# Walking an antibody across a streptococcal cyclophilin-like domain

A tyrosine set among serines in a surface loop marks this site on a cyclophilin-like domain-containing protein from Streptococcus. It offers an antibody a ring to lean on, and both a hydroxyl and backbone atoms for hydrogen bonds.

Target sequence: MKKYLRILFIVMAVLLSACQPSQQNHIHKKVSGEKMIKVSVNNKTFKLLLNDSTAAREFQDSLPLTLKMSDVNGNEKYAVLDRDFTSNNHRAGKIHSGDLKLWAGNGLVLFYDDFSSSYSYTDLGKIVDNSGLADSLGRGSVTVTFEEEN

Starting antibody Fv: VH: QVQLVQSGGGVVQPRRSLRLSCAASGFTFSKYDMHWVRQAPGKGLEWVAVIEFDGNNKYYADSVKGRFTVSRDNSKNTLYLQMNSLRAEDTSVYYCARDPFTPELGPSSGYAFDTWGQGTLVTVSS VL: QPVLTQPPSASGSPGQRVTISCSGSSSNIGSSGVNWYQQLPGTAPKLLIYSNNNRASGVPDRFSGSKSGTSASLAISGLQSEDEAVYYCAAIDDSGDFTLVFGGGTKLTVL

Computed backbone of the complex, before any changes:
Amino acid sequence: MKKYLRILFIVMAVLLSACQPSQQNHIHKKVSGEKMIKVSVNNKTFKLLLNDSTAAREFQDSLPLTLKMSDVNGNEKYAVLDRDFTSNNHRAGKIHSGDLKLWAGNGLVLFYDDFSSSYSYTDLGKIVDNSGLADSLGRGSVTVTFEEEN
Amino acid sequence: QVQLVQSGGGVVQPRRSLRLSCAASGFTFSKYDMHWVRQAPGKGLEWVAVIEFDGNNKYYADSVKGRFTVSRDNSKNTLYLQMNSLRAEDTSVYYCARDPFTPELGPSSGYAFDTWGQGTLVTVSS
Amino acid sequence: QPVLTQPPSASGSPGQRVTISCSGSSSNIGSSGVNWYQQLPGTAPKLLIYSNNNRASGVPDRFSGSKSGTSASLAISGLQSEDEAVYYCAAIDDSGDFTLVFGGGTKLTVL
């Protein structure tokens, strides 16, 4: 009788920036959760929360980036970066719209649909509110700008 | 030319071991995930195992977990399958296969195999 | 365990169009891309279609794939004698550990 429901609730709380098991308001070091960046596409902006991995920090240090991203498989936008980042690959399993991941060390992937994948990625972050993301990205290639929030 | 050349295989008694090899050429081996797929005589295809490009992650079909080990040596461009505790139902042609989804092609949602070795027959005698 | 179901055989005359079906479930075809392979007698399989409808390099455009819901289809137009082979569909099944599953194969005979 494991706490699958409890784990699910904790995940939902993380969506509200409450990742810590309630005890730690100072996990608010929420300050550390303020690795928010801005993603701009077709005059729309989205907030993306970077995780605290080495790859996410390297990605943050490379900003701003403006990338022409290709449409791949009808569920993601993809660009090859000009350097390798530190990889810590995990099998994706369930992918959700708004996930940002690193493919093969230097492939930046922004997902805009939900699906299952057996491939491994390094997680970088997730768009906080993905409403309208797929529509803003559209089909085909699109220019996406990643930059730090001021 | 992208090639996978297999060796190893043969006739072996039950409960014994065998190691298969798959030598790669014509591509940057260390950038590609590699798989083993088998086919029992007169039967369909069965996926066996995957090893990711850097060797860090390995996954197996339930039918071989705990008995088979996939490995790779990127300095020698060679993929291996160590098969222990062999059983009659392991009798198959074993193929190594390359998963083509690297940075150039972008990610995919499922395993695919664009290049296959010629196959190696393993017969586990009754 | 989930099994992708294909008809065991299909046939056609040169120049005709033939389709081969592949039926699965929400845990495989319904949530995963579908690949198709051709296996000529005595040879290793060859990738035809990946991610539902993308042709692999060197595959003629008379081969096409599609997916709807939990079913997939391979179509071969302009049938040729060298198309006589066994055809397999494949997808990831996510009902347990993520594993690749194949259909049972369809033997295509060209008259």
């Amino acid at each position: 009788m494991k706490k699958y429901l409890r784990i699910l609730f904790i995940v939902m709380a993380v969506l509200l920036s409450a990742c810590q098991p309630s005890q730690q308001n100072h996990i608010h070091k929420k300050v550390s959760g303020e690795k928010m960046i801005k993603v701009s596409v077709n005059n729309k902006t989205f907030k993306l929360l970077l995780n605290d991995s080495t790859a996410a920090r390297e990605f943050q240090d490379s900003l701003p980036l403006t990338l022409k991203m290709s449409d791949v498989n009808g569920n993601e936008k993809y660009a090859v970066l000009d350097r390798d980042f530190t990889s810590n690959n995990h099998r994706a399993g369930k992918i959700h719209s708004g996930d940002l991941k690193l493919w093969a060390g230097n492939g930046l992937v922004l997902f805009y649909d939900d699906f299952s994948s057996s491939y491994s990625y390094t997680d970088l972050g997730k768009i906080v509110d993905n409403s309208g993301l797929a529509d803003s990205l559209g089909r085909g290639s699109v220019t996406v700008t990643f930059e730090e929030e001021n | 030319q992208v090639q996978l050349v297999q060796s190893g295989g043969g006739v072996v008694q039950p409960r014994r071991s065998l190691r298969l090899s798959c030598a790669a050429s014509g591509f940057t081996f260390s950038k590609y995930d590699m798989h083993w797929v088998r086919q029992a005589p007169g039967k369909g295809l069965e996926w066996v195992a995957v090893i990711e490009f850097d060797g860090n992650n390995k996954y197996y079909a339930d039918s071989v977990k705990g008995r088979f080990t996939v490995s790779r040596d990127n300095s020698k461009n060679t993929l291996y399958l160590q098969m222990n505790s062999l059983r009659a139902e392991d009798t198959s042609v074993y193929y190594c296969a390359r998963d083509p989804f690297t940075p150039e092609l972008g990610p995919s949602s499922g395993y695919a195999f664009d290049t296959w070795g010629q196959g190696t027959l393993v017969t586990v005698s009754s | 365990q989930p099994v992708l179901t294909q008809p065991p055989s299909a046939s056609g005359s040169p120049g005709q169009r033939v389709t081969i079906s592949c039926s699965g479930s929400s845990s495989n075809i319904g949530s995963s891309g579908v690949n198709w392979y051709q296996q000529l007698p005595g040879t290793a399989p060859k990738l035809l279609i990946y991610s539902n409808n993308n042709r692999a390099s060197g595959v003629p455009d008379r081969f096409s794939g599609s997916k709807s819901g939990t079913s997939a289809s391979l179509a071969i137009s302009g049938l040729q004698s060298e198309d006589e082979a066994v055809y397999y569909c494949a997808a990831i099944d996510d009902s347990g550990d993520f594993t690749l599953v194949f259909g049972g194969g369809t033997k295509l005979t060209v008259l």

All structures and outcomes here are computed, not measured, with each mutation's effect inferred from how a model rates the interface. Antibody residues are labelled HC (heavy chain) or LC (light chain) and numbered sequentially along each chain; unlabelled residues belong to the target.

At the start, that tyrosine, Tyr119, meets CDR-H3, the third heavy-chain binding loop, which also reaches a hydrophobic patch around Tyr78 and Trp103. CDR-L3 contacts Arg91, Lys94 and Ser116. Each step mutates the parent sequence, meaning the best design so far.

## Step 1: HC F101V and LC I92S

Together, these mutations are expected to hurt. In the parent sequence, HC Phe101 grazes Trp103 and Tyr119, while LC Ile92 rests against Ser118. Smaller side chains may leave gaps, but the model cannot place the variant reliably. The starting sequence stays.

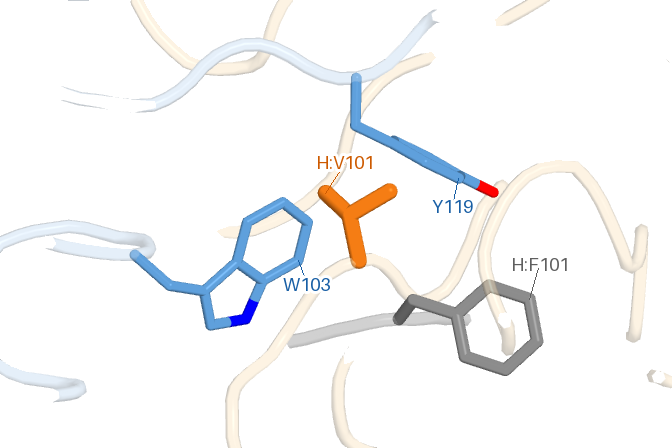
HC F101V is laid onto the parent pose near target Trp103 and Tyr119, with the old side chain gray, the new one orange and target residues blue. Each close-up shows one of several predicted models, with close polar atoms joined by dashes; the discussion ignores those that don't recur across predictions.

## Step 2: HC Y59W and HC P107Y

Computed binding goes up, and both mutations are kept. HC Trp59, in CDR-H2, still lies against Arg91, whose flat, positive end may suit a broader ring. HC Tyr107 makes no steady contact, giving up the proline's backbone hydrogen bond to Asn73 and its packing on Tyr78, Trp103, Val109 and Tyr121. HC Pro103 takes over much of that patch, which may offset the loss.

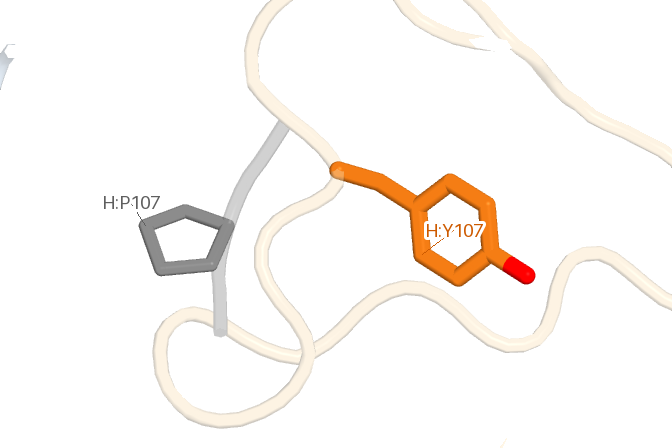
HC P107Y is shown with the old binder laid onto the new pose and no target residue close enough to draw.

## Step 3: HC E104F and LC F98L

This pair sends computed binding sharply down and is dropped. HC Glu104 normally leans on Tyr78, while LC Phe98 spans Arg91, Gly93 and Ser116 through Ser118. Leucine may cover that surface less well than a flat ring, though there is no dependable pose to check.

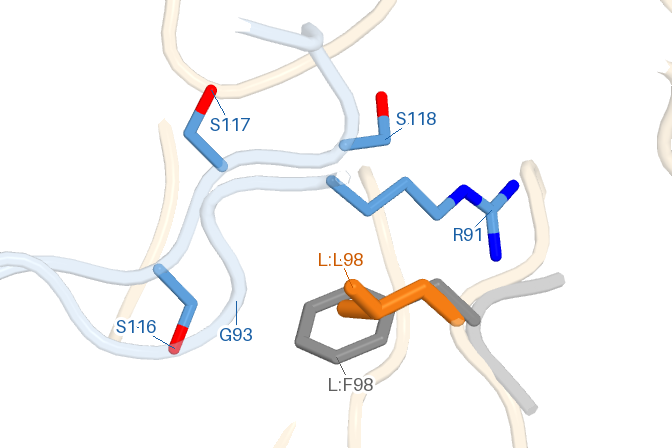
LC F98L appears beside target Arg91, Gly93 and Ser116 through Ser118.

## Step 4: LC D94E and LC F98Y

These CDR-L3 mutations are expected to help, so both join the parent sequence. LC Glu94 preserves the salt bridge to Lys94 and the hydrogen bond to Ser116, and adds packing on that serine. LC Tyr98 keeps a ring against Arg91, Gly93 and Ser116. Its backbone hydrogen bond moves from Arg91 to Ser118, and LC Asp97 picks up Arg91. The gain may reflect a better fit of the whole loop.

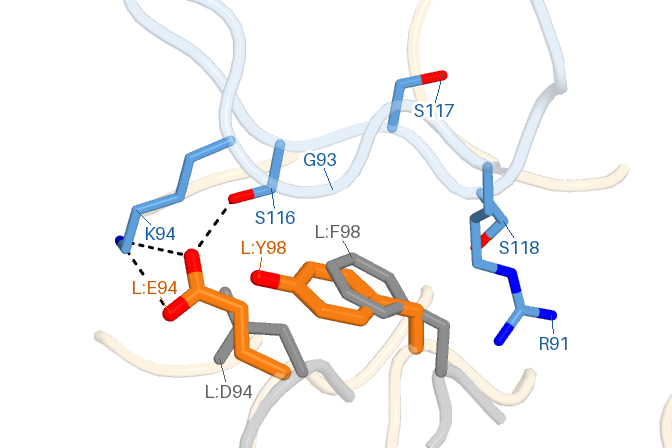
LC F98Y and LC D94E are shown with target residues including Arg91, Lys94, Ser116 and Ser118.

## Step 5: HC W59F and HC G110Y

Computed binding goes down, and neither mutation is kept. HC Phe59 still meets Arg91. HC Tyr110 trades glycine's backbone hydrogen bond to Tyr119 for bonds to Asn73 and Asn75, plus packing on Asn73, Phe115 and Tyr119. However, the pose shifts and HC Ser109 loses Phe115 and Ser118, so the new contacts may cost more than they return.

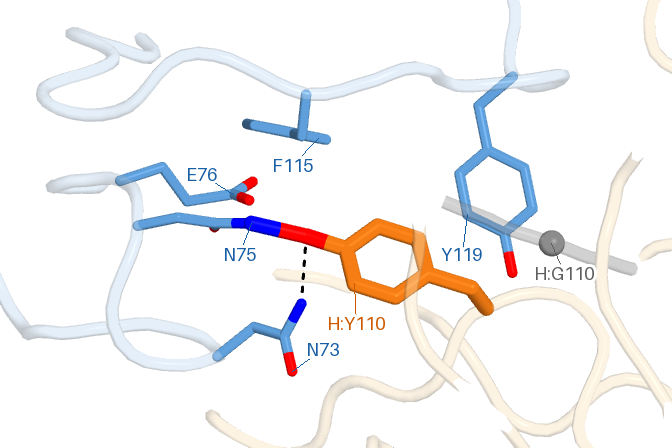
HC G110Y sits among target Asn73, Asn75, Glu76, Phe115 and Tyr119.

## Step 6: HC G106T and HC G110Y

Replacing both glycines is expected to hurt badly. Their respective backbone hydrogen bonds to Asn73 and Tyr119 disappear, and HC Thr106 only brushes Val72 and Asn73. HC Tyr110 packs as in step 5, again in a shifted pose. CDR-H3 may need glycine's small size or flexibility here, and the parent sequence stands.

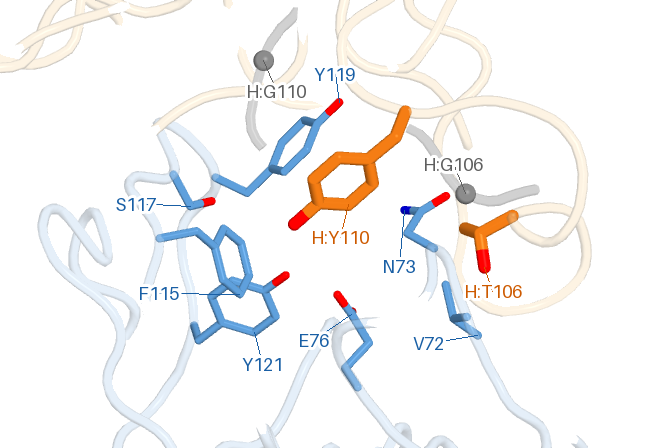
HC G110Y and HC G106T appear near target Val72, Asn73, Phe115 and Tyr119, with the old binder laid onto the new pose.

## Step 7: HC N57E and LC Y98D

Computed binding falls steeply, so the pair is discarded. HC Asn57 has only glancing contact with Asn89 and Ser120, whereas LC Tyr98 is well seated. Aspartate might seem a natural partner for Arg91, but it cannot supply a ring's packing surface. Without a reliable pose, that explanation remains tentative.

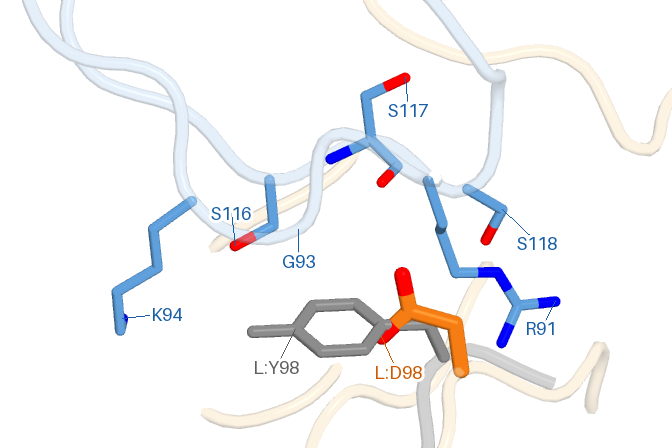
LC Y98D is laid onto the parent pose near target Arg91, Gly93 and Ser116.

## Step 8: LC S31N and LC Y98K

These mutations are expected to hurt greatly and are set aside. LC Ser31, in CDR-L1, bonds backbone to backbone with Ser116, which asparagine could in principle also do. LC Lys98 removes the ring and could be repelled by Arg91 and Lys94, although the variant's placement is uncertain.

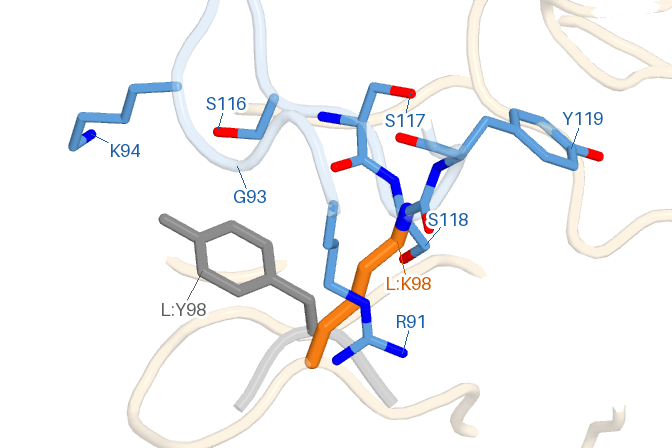
LC Y98K is overlaid on the parent pose beside target Arg91, Lys94 and Ser116.

## Step 9: HC Y111F and LC Y98N

Computed binding goes far down, leaving the parent sequence unchanged. HC Tyr111 hydrogen-bonds to Arg91 and lies against Ser118 and Tyr119. Phenylalanine lacks its hydroxyl, and LC Asn98 lacks a ring, so Arg91 may lose two partners at once. No trustworthy pose emerges to confirm this.

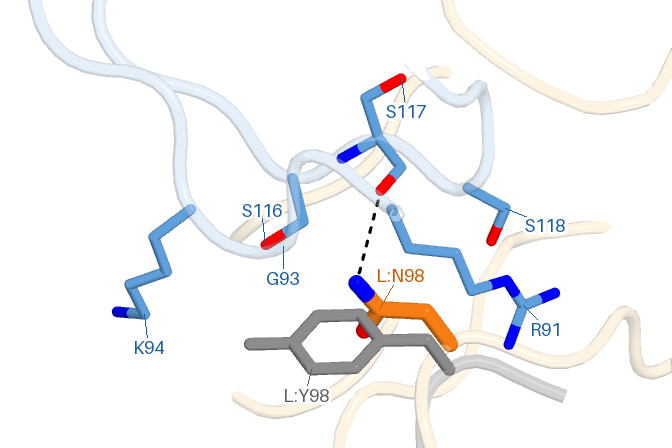
LC Y98N is shown with target Arg91, Gly93, Lys94 and Ser116 through Ser118.

## Step 10: HC S108Y and HC G110S

The pair is expected to hurt and is not carried forward. HC Ser108 hydrogen-bonds to Asn73 and Asn75, whereas the tyrosine only rests on Glu76. HC Ser110 retains the backbone bond to Tyr119, but HC Ser109 loses its own to Ser118. This polar corner may suit a short hydroxyl side chain better than a bulky one.

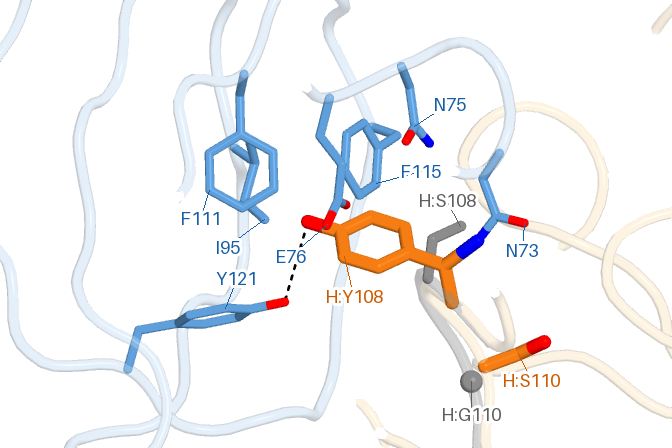
HC S108Y and HC G110S appear with target residues including Asn73, Asn75, Glu76 and Phe115.

## Step 11: HC E52W and HC G106D

A large drop in computed binding rules out this pair. In the parent sequence, HC Glu52 of CDR-H2 hydrogen-bonds to Ser120, and HC Gly106 makes a backbone bond to Asn73. Both replacements add bulk and might crowd these contacts, but the model offers no convincing pose.

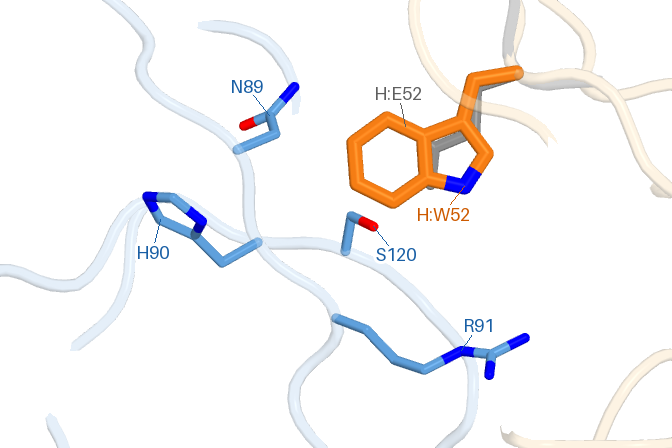
HC E52W is laid onto the parent pose near target Asn89, His90, Arg91 and Ser120.

## Step 12: HC F101I and HC E104Y

Computed binding goes down sharply, and the parent sequence stays. By now HC Phe101 nestles against Trp103, Tyr119 and Tyr121, an aromatic cluster that branched isoleucine may fit poorly. Replacing HC Glu104 could also disturb its contact with Tyr78. The variant has no reliable pose, and the two effects cannot be separated.

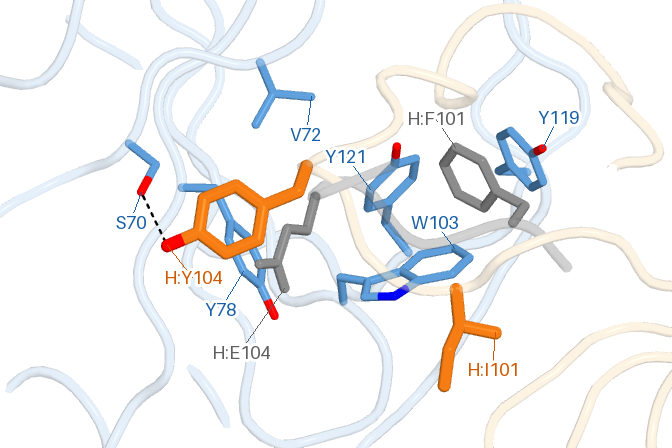
HC F101I and HC E104Y are shown near target Tyr78, Trp103, Tyr119 and Tyr121.

## Step 13: HC Y111H and LC E94D

This combination is expected to hurt and is dropped. HC His111 stays against Tyr119 and hydrogen-bonds to Ser118, but loses Arg91, perhaps because it is shorter. LC Asp94 makes no steady contact here. Since aspartate reaches Lys94 in the starting design, its length alone is unlikely to explain that loss.

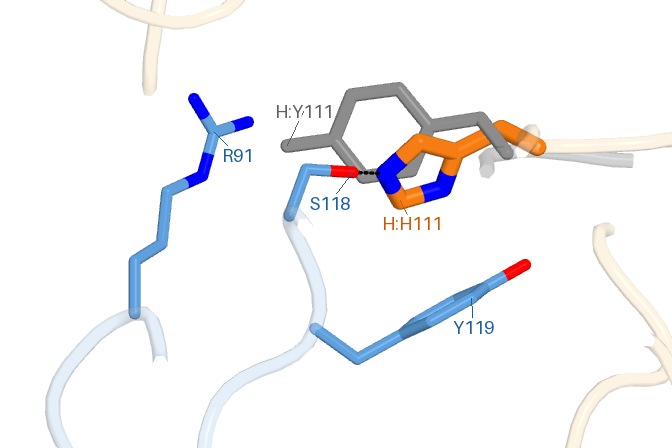
HC Y111H appears beside target Arg91, Ser118 and Tyr119.

## Step 14: HC E104I and HC S109V

With these mutations, computed binding plunges, so neither is kept. HC Ser109 ordinarily touches Phe115 and pairs its backbone with that of Ser118, while HC Glu104 meets Tyr78. Isoleucine and valine both branch close to the backbone and might distort CDR-H3, though the predicted pose is too uncertain to tell.

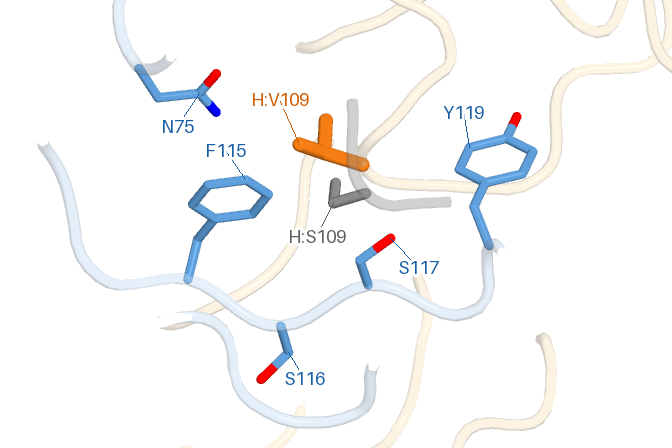
HC S109V is shown with target Asn75, Phe115, Ser116, Ser117 and Tyr119.

## Step 15: HC W59Y and LC Y98D

The pair is expected to hurt severely, and the parent sequence holds. HC Tyr59, the starting residue, still lies on Arg91. LC Asp98 contacts only Ser118, abandoning Arg91, Gly93 and Ser116. The pose shifts, and CDR-H3 loses contacts with Asn73 and Phe115, suggesting that the light-chain ring helps to position the antibody.

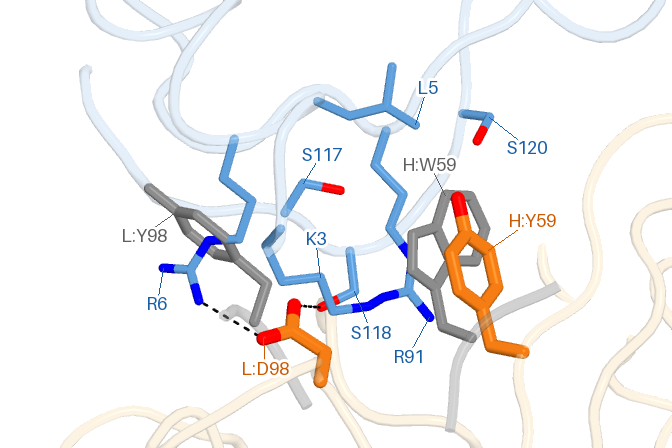
LC Y98D and HC W59Y appear with target residues including Arg91, Ser117, Ser118 and Ser120.

## Step 16: HC P103V and LC E94D

Computed binding goes up by a large margin, and both mutations are kept. LC Asp94 retains the glutamate's contacts with Lys94 and Ser116. HC Val103 merely skims Trp103, where proline covers Tyr78, Trp103 and Val109. However, HC Leu105 now settles on Val72 and Tyr78, and HC Phe101 gains a backbone hydrogen bond to Trp103, while HC Glu104, HC Ser108 and HC Ser109 lose some packing. Removing proline's constraint may let the loop seat better, although neither mutation is tested alone.

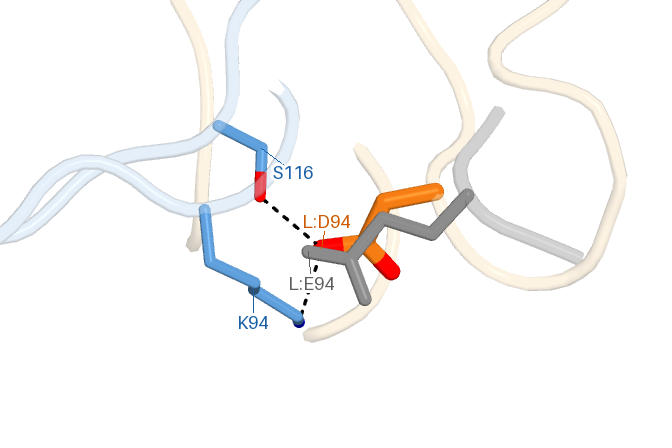
LC E94D is shown beside target Lys94 and Ser116.

## The resulting design and what this target wants

Step 16 gives the best design overall, with predicted binding far above the start. It carries HC Y59W, HC P103V, HC P107Y and LC F98Y, with LC Asp94 restored.

Final sequence: VH: QVQLVQSGGGVVQPRRSLRLSCAASGFTFSKYDMHWVRQAPGKGLEWVAVIEFDGNNKWYADSVKGRFTVSRDNSKNTLYLQMNSLRAEDTSVYYCARDPFTVELGYSSGYAFDTWGQGTLVTVSS VL: QPVLTQPPSASGSPGQRVTISCSGSSSNIGSSGVNWYQQLPGTAPKLLIYSNNNRASGVPDRFSGSKSGTSASLAISGLQSEDEAVYYCAAIDDSGDYTLVFGGGTKLTVL

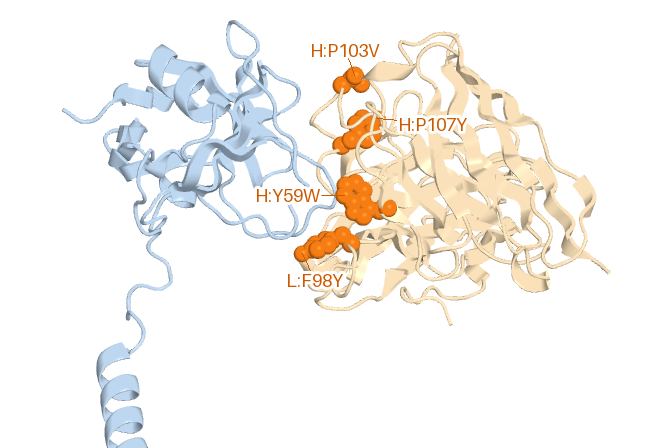
The final complex shows the target in pale blue and the binder in pale orange, with side chains that differ from the start as orange spheres.

The predictions favor a CDR-H3 that combines hydrophobic packing with hydrogen bonds. An aromatic HC Phe101 meets Trp103, Tyr119 and Tyr121, and an aliphatic HC Leu105 covers Val72, Tyr78 and Trp103. Small residues, HC Gly106 and HC Ser108, bond to Asn73, while HC Asp99, HC Gly110 and HC Ala112 bond to Tyr119.

Around Arg91, the predictions favor rings: HC Trp59, HC Tyr111 with its hydroxyl, and LC Tyr98. Acidic side chains complete the interface, with LC Asp94 or LC Glu94 facing Lys94 and HC Glu52 reaching Ser120.

Because all mutations come in pairs, the cautions rest on patterns. The clearest is to avoid losing the ring at LC position 98, since every such variant has much lower computed binding. The predictions also disfavor enlarging HC Gly106 or HC Gly110, making HC Phe101 aliphatic, and putting bulky hydrophobic residues in place of HC Glu104, though the final contacts do not explain that last preference.